Student: The target is shikimate kinase from Saprospira: MQKVVLMGFMGAGKSYWGPKLAQALGYSFIDLDQYIVQQEGRSIPELFAQKGEAYFRAQEKSYLLDLLEQKAPLVLALGGGTPCQAGILPLLLEQKGLQLIFIDPPLAVLQNRLAQEAEGRPLLAQKKGPALQKFIAQYWTQRRPYYLQAPYRFSGEQLDELLALIPRPPKPEQ

The starting minibinder has 65 residues: MSEEEKKKVVKEALKYAKEMDSKGFSDEDVWEEFLEELAENLSEEGLSEEEFRKKMFEQLFRLLR

Predicted starting complex, target first:
Amino acid sequence: MQKVVLMGFMGAGKSYWGPKLAQALGYSFIDLDQYIVQQEGRSIPELFAQKGEAYFRAQEKSYLLDLLEQKAPLVLALGGGTPCQAGILPLLLEQKGLQLIFIDPPLAVLQNRLAQEAEGRPLLAQKKGPALQKFIAQYWTQRRPYYLQAPYRFSGEQLDELLALIPRPPKPEQ
Amino acid sequence: MSEEEKKKVVKEALKYAKEMDSKGFSDEDVWEEFLEELAENLSEEGLSEEEFRKKMFEQLFRLLR
Repeated sequence: MQKVVLMGFMGAGKSYWGPKLAQALGYSFIDLDQYIVQQEGRSIPELFAQKGEAYFRAQEKSYLLDLLEQKAPLVLALGGGTPCQAGILPLLLEQKGLQLIFIDPPLAVLQNRLAQEAEGRPLLAQKKGPALQKFIAQYWTQRRPYYLQAPYRFSGEQLDELLALIPRPPKPEQ
Repeated sequence: MSEEEKKKVVKEALKYAKEMDSKGFSDEDVWEEFLEELAENLSEEGLSEEEFRKKMFEQLFRLLR
């Protein structure tokens, strides 16, 4: 069964590339964080506040497994911290028919995108000072060893390059 | 909104951020500096405490997810 899982740092473009890739493949697209919110009926900050991190991480893994067991082909975008949780990468790497892709733009691009993403928020969030840049650089550096475990890595600007990473096995029927 | 209300929301955000960062990717000084910067940017809008909390946590969640 065909699954494509996208991981990468916040602002890497998983929600930009994921739907485009899914459309090109004829697959569904799901963002895991959005799926969790839909299933729980609460925002992720509310889940942490009301039920704690252990509950959230257990549910996160459970929902991930549920999605991977579905028969329909799927492009699934993970939260930036999801691959960093214990057991998640081994689980993903052992799945047959799963392509795990690290969406890997340069740090400077991530820093610029995160500032621009905040533009869809109150105008004051656009005033990103040195604290944001320092935070992003530190967080990116520490998370990167998890993302580098993906067999495939995409740093380009074209959908064709991303599509080329996904092998197309022969159809099940003749 | 008052400085007391702002400090309360920043404290709540710091607690949430440290739970989200269970691996300790960033130390408390980096978190505090970032959250104080974020709070200063948002407080200029004259928001109520609840509106400020929502905006603060929305920005934090988007940066961390």

Where do they meet?

Tutor: The binder's first loop and its second and third helices lie against a helical stretch of the target that includes L132, F135 and Y139. The binder's last residue reaches target D33, G80 and G81. All structures and binding effects here are computed, and it would take experiments to confirm them.

Student: Binder D27, in the first loop, only grazes target Q138. Would D27S be a step backward?

Tutor: No, the prediction is more like standing still. Serine makes a backbone hydrogen bond to target Q138, apparently adding little. D27 stays.

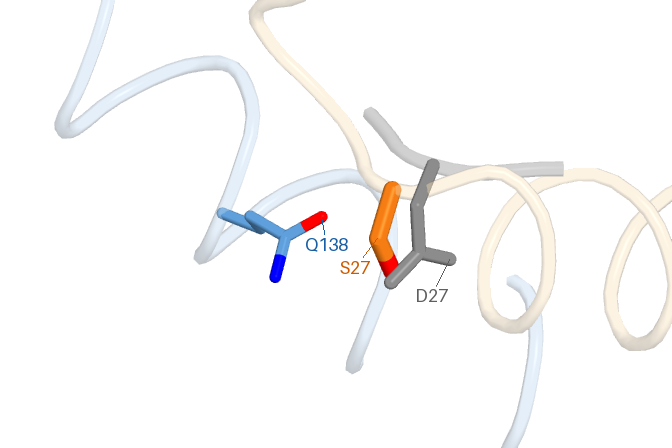
D27S near target Q138, with the old side chain gray, the new one orange and target residues blue. Dashes in these pictures mark polar contacts in a single prediction; the text follows the consensus of the predictions, so the two can differ.

Student: Binder G24, in that loop, has no steady target contact. Tell me whether G24N affects binding.

Tutor: It doesn't appear to in the model. Asparagine meets target Y139, and binder D21 gains a salt bridge to target R143, but binder F25 loses target Q142. These changes may cancel, and G24 stays.

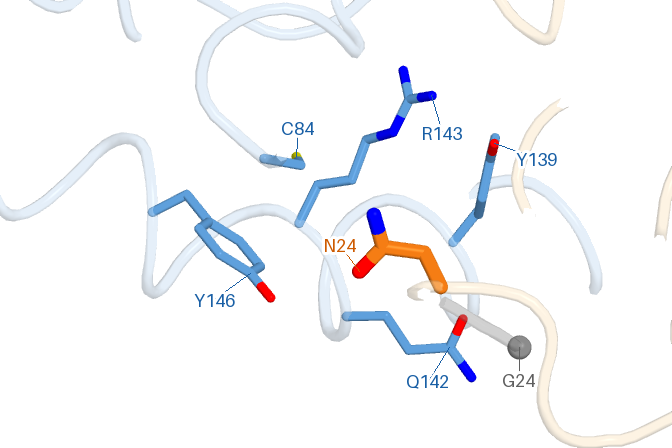
G24N with target C84, Y139, Q142, R143 and Y146.

Student: Binder W31, in helix 2, rests against target F135 and Y139, while binder loop residue E45 brushes target P122 and L123. Does W31Q with E45I retain, exceed or fall short of the parent sequence's binding?

Tutor: It is predicted to exceed it, and both swaps enter the parent sequence. Q31 keeps only target F135, and I45 skims target G120 and R121. Binder D27 gains a hydrogen bond to target Q138, and binder L63 reaches target F135. Removing the bulky ring may let neighbors settle, but this design cannot separate the swaps.

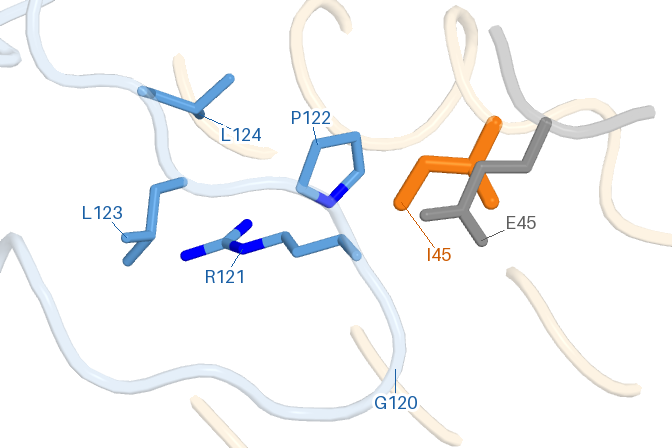
E45I with target G120, R121, P122, L123 and L124.

Student: Binder I45 has only those glancing contacts, and F61, in helix 3, leans on target P45. Is binding worse or better with I45V and F61L?

Tutor: Far worse, as predicted, with no reliable bound arrangement. Losing an aromatic ring against proline could matter, though either swap may contribute.

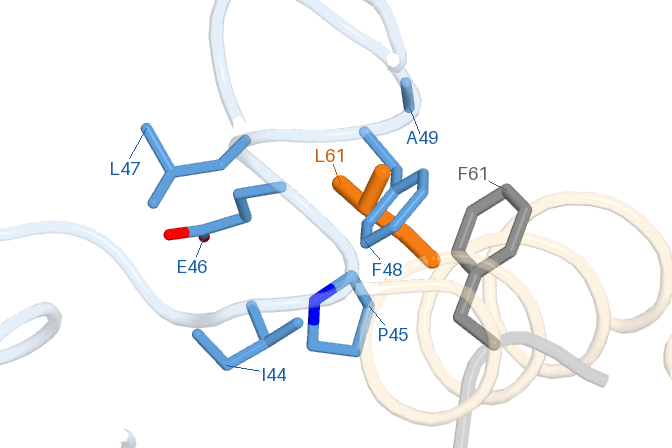
F61L laid onto the parent sequence's pose, near target I44, P45 and F48.

Student: Binder L63, in helix 3, nestles against target L114 and F135. Does L63Q improve complementarity?

Tutor: No, predicted binding worsens sharply, and the binder cannot be placed with confidence. This greasy patch probably leaves a polar amide without hydrogen-bond partners.

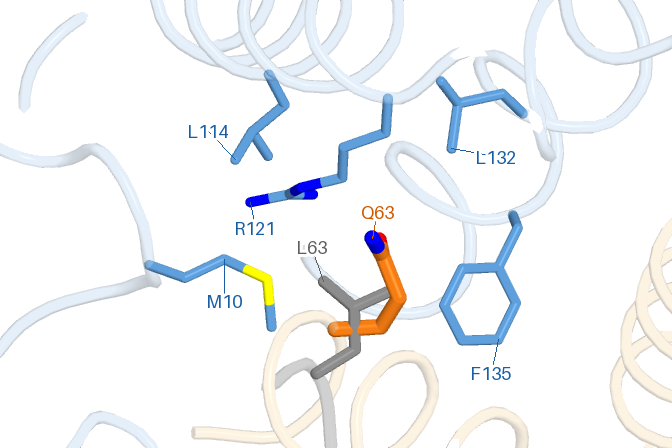
L63Q with target L114, L132 and F135.

Student: Binder loop residue F25 sits among target C84, Y139, Q142, R143 and Y146. Would F25Y be a step backward?

Tutor: Yes, modelled binding worsens. Tyrosine keeps those partners, and binder K23 gains a hydrogen bond to the target C84 backbone, so the contacts don't explain the loss. Perhaps the pocket accommodates the extra hydroxyl poorly.

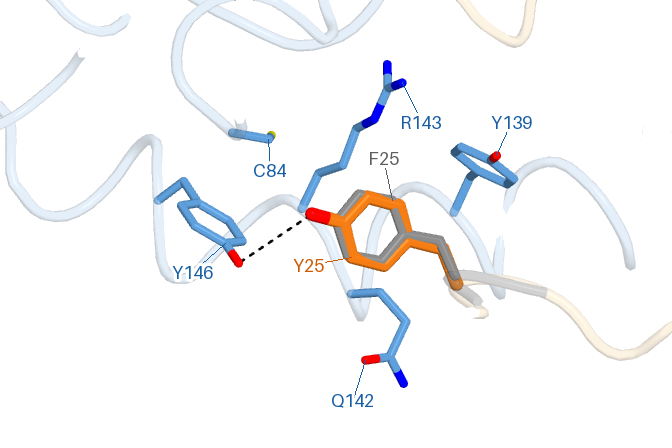
F25Y with target C84, Y139, Q142, R143 and Y146.

Student: Binder F34, in helix 2, covers target L132 and F135. Binder L64, in helix 3, touches target Y139 and makes a backbone hydrogen bond to target R143. Tell me whether F34K with L64V affects binding.

Tutor: It seems to: predicted binding weakens greatly, leaving no trustworthy pose. Lysine brings charge to a hydrophobic surface, while valine is shorter and less suited to helices. Either could be responsible.

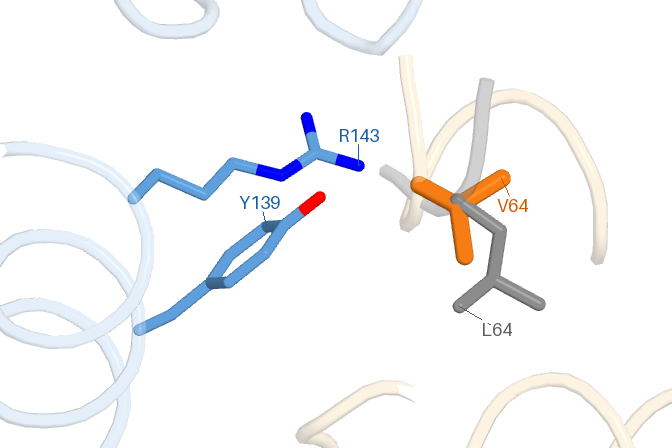
L64V with target Y139 and R143.

Student: Binder loop residue S26 lies against target F135, Q138 and Y139. Determine whether S26L retains, exceeds or falls short of the parent sequence's binding.

Tutor: It far exceeds it in the prediction, so L26 joins the parent sequence. Leucine has the same neighbors and probably covers the aromatic rings better than a small polar serine. Binder L63 also gains target L132, although binder D21 and Q31 loosen their contacts.

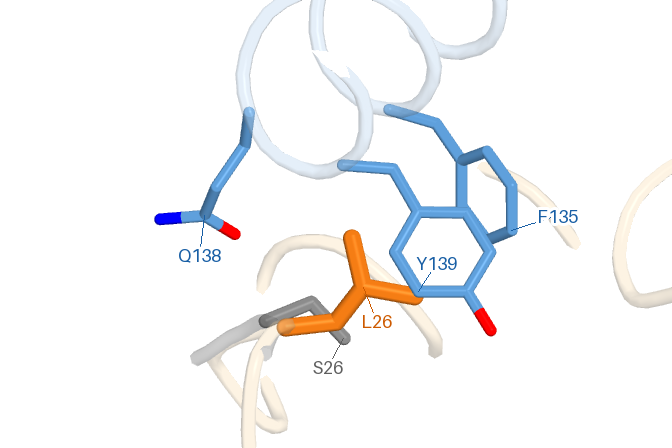
S26L with target F135, Q138 and Y139.

Student: Binder Q31 now hardly reaches target F135, while binder F34 still covers target L132 and F135. Is binding worse or better with Q31W and F34L?

Tutor: Worse, by the computed estimate. W31 regains target F135 and Y139, and L34 keeps the old partners, but binder D27 and V30 lose their hold on target Q138 and K134, respectively. Redistributing bulk may unsettle helix 2, though neither swap is isolated.

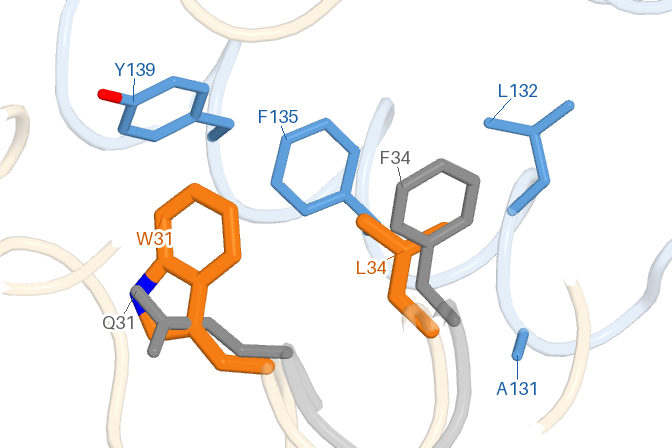
F34L and Q31W with target A131, L132, F135 and Y139.

Student: At that same patch, does F34T alone improve complementarity?

Tutor: No, predicted binding becomes far worse. Threonine scarcely reaches target F135, the binder shifts, and those same D27 and V30 contacts disappear. A large hydrophobic side chain seems to brace this helix.

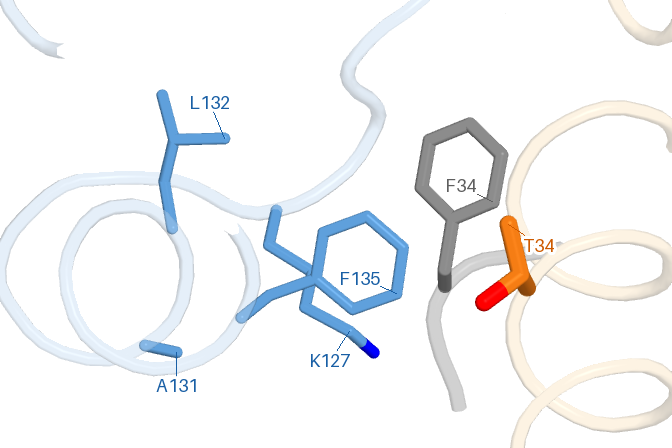
F34T with target K127, A131, L132 and F135.

Student: Binder I45 now has no lasting target contact. Would reverting it with I45E be a step backward?

Tutor: No, expected binding stands about still. Glutamate finds no steady partner either, and binder L63 loses target L132. This suggests W31Q mattered more in the earlier pair, although the background has changed. I45 stays.

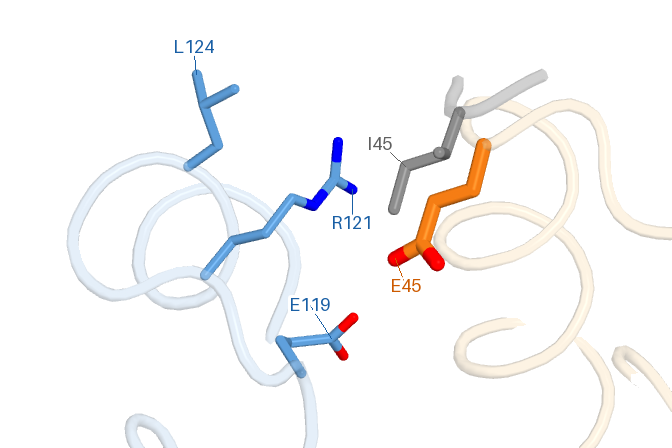
I45E with target E119, R121 and L124.

Student: Binder D27 now hydrogen-bonds to target Q138 through both backbone and side chain. Tell me whether D27S affects binding here.

Tutor: It doesn't appear to, going by the prediction. Serine makes both bonds, so the negative charge seems dispensable. The parent sequence keeps D27.

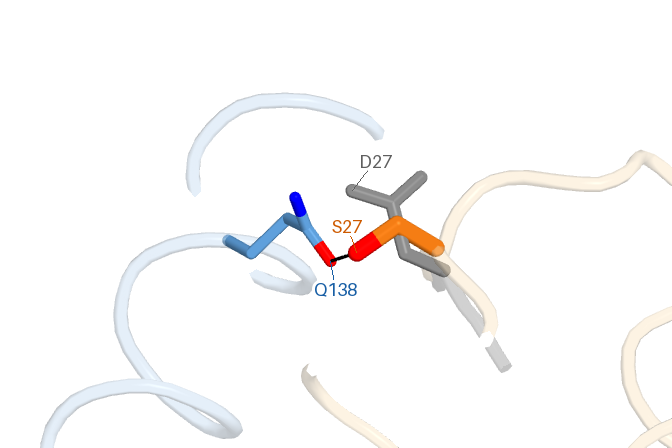
D27S with target Q138.

Student: Binder M20, in helix 1, touches target F48, and binder L26 covers target F135, Q138 and Y139. Does M20Y with L26P retain, exceed or fall short of the parent sequence's binding?

Tutor: It is predicted to retain it. Both new residues keep those partners. Binder F25 loses target C84 and Y146, perhaps offset by gains such as a salt bridge from binder E44 to target K127. Proline's nonpolar ring may stand in for leucine. Neither swap is kept.

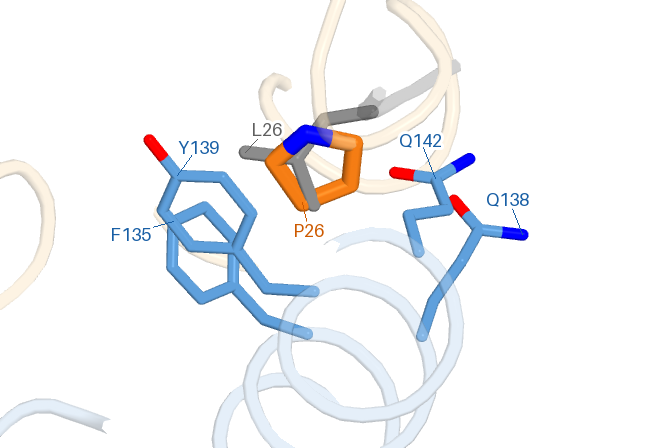
L26P with target F135, Q138, Y139 and Q142.

Student: Binder R65 forms a salt bridge with target D33 and backbone hydrogen bonds with target G80 and G81. Is binding worse or better with R65E, plus M20Y beside target F48?

Tutor: Neither; predicted binding is about unchanged, and the parent sequence stands. Y20 keeps its contact. E65 puts like charges together at target D33, but the backbone bonds persist and binder E44 again pairs with target K127, which may compensate.

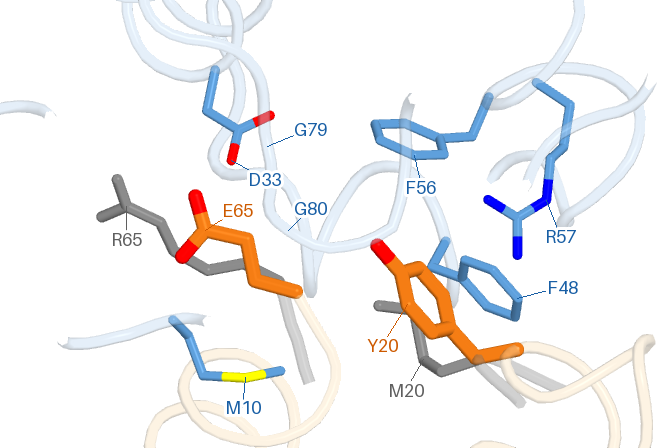
R65E and M20Y with target D33, F48 and G80.

Student: With binder R65 held that way and Q31 just brushing target F135, does Q31N with R65H improve complementarity?

Tutor: No, computed binding worsens greatly. N31 still brushes target F135. H65 hydrogen-bonds to target D33 and R143 and touches target F56, keeping the backbone bond to target G81 but not G80. A reseated terminus might be costly, but the swap at 31 cannot be excluded.

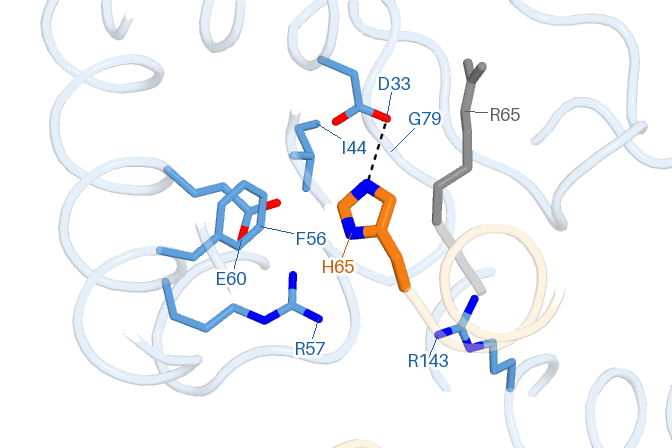
R65H with target D33, F56, G79 and R143.

Student: Binder loop residue D21 makes only slight contact with target Y139. Would D21S be a step backward?

Tutor: Yes, a large one for predicted binding. Serine has no steady contact, binder S22 loses its hydrogen bond to target E53, and binder F25 loses target R143 and Y146. Aspartate may shape the loop that presents these residues.

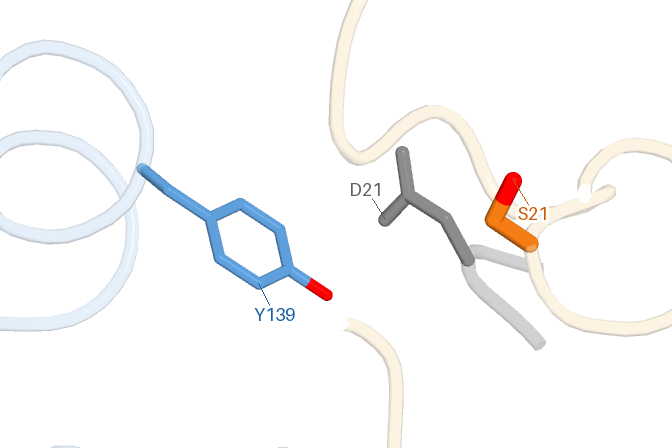
D21S with target Y139.

Student: Binder S22 bonds to target E53, while binder L64 contacts target F135, Y139 and R143. Tell me whether S22K with L64Q affects binding.

Tutor: It seems to: modelled binding weakens severely, and no dependable pose emerges. Lysine may be too long for serine's place despite the favorable charge, or glutamine too polar for the aromatic patch.

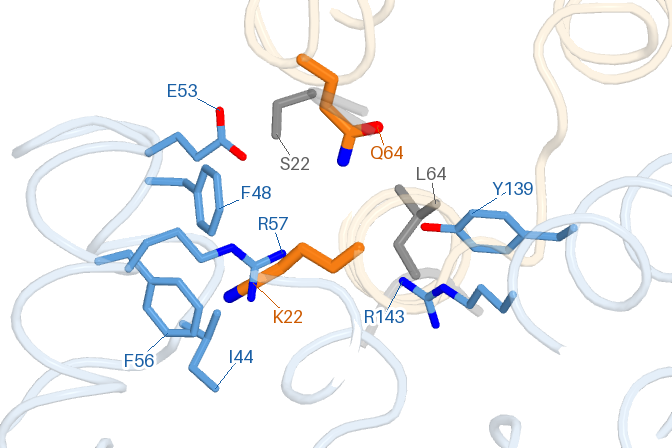
L64Q and S22K laid onto the parent sequence's pose, near target E53, Y139 and R143.

Student: Binder F25 still occupies the pocket of target C84, Y139, Q142, R143 and Y146. Determine whether F25W retains, exceeds or falls short of the parent sequence's binding.

Tutor: It falls short in the prediction. Tryptophan touches the same residues, so contacts alone give no reason. Like tyrosine, it may be too large or polar for a comfortable fit.

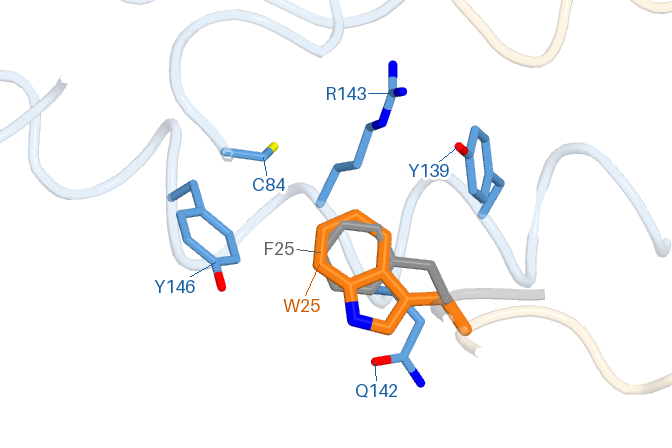
F25W with target C84, Y139, Q142, R143 and Y146.

Student: In that same pocket, is binding worse or better with F25A?

Tutor: It is predicted to be far worse. Alanine reaches only target Q142, probably leaving the pocket largely empty, and binder R62 loses its hydrogen bond to the target L114 backbone.

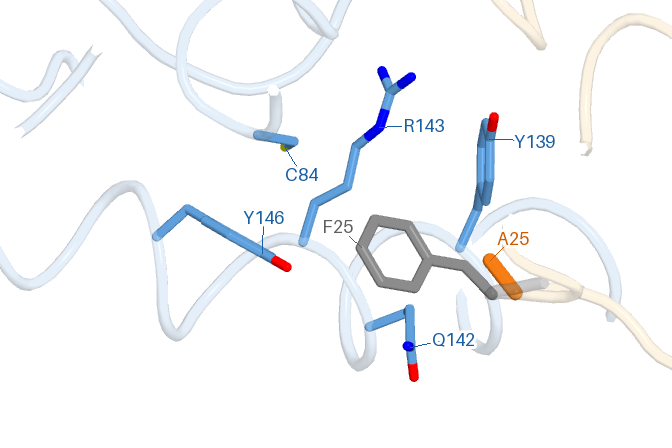
F25A with target C84, Y139, Q142, R143 and Y146.

Student: Which design comes out best overall?

Tutor: The one carrying S26L, W31Q and E45I, predicted to bind far better than the start, with a confidently modelled interface: MSEEEKKKVVKEALKYAKEMDSKGFLDEDVQEEFLEELAENLSEIGLSEEEFRKKMFEQLFRLLR

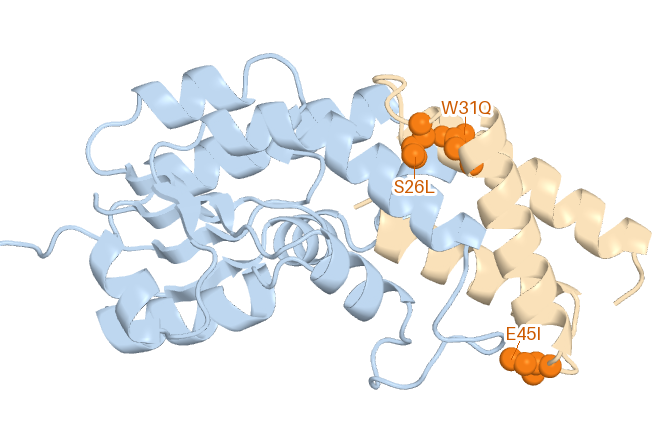
The final complex, with the target pale blue, the binder pale orange and side chains changed from the start as orange spheres.

Student: What does this target want from a binder?

Tutor: The predictions favor well-fitted hydrophobic side chains around target L132, F135 and Y139. On the binder, that means phenylalanine at 25, where larger and smaller replacements both lose ground, a nonpolar residue such as leucine at 26, phenylalanine at 34 and leucine at 63. Binder F61, L64 and Q31 also look worth keeping, though that evidence comes from paired swaps.

Around this core, they favor binder D21, probably for loop shape, and a terminus whose backbone bonds to target G80 and G81. Binder positions 20, 27 and 45 tolerate the replacements tried. Avoid polar or charged side chains at 34 and 63, and don't assume a residue is free to change just because it hardly touches the target.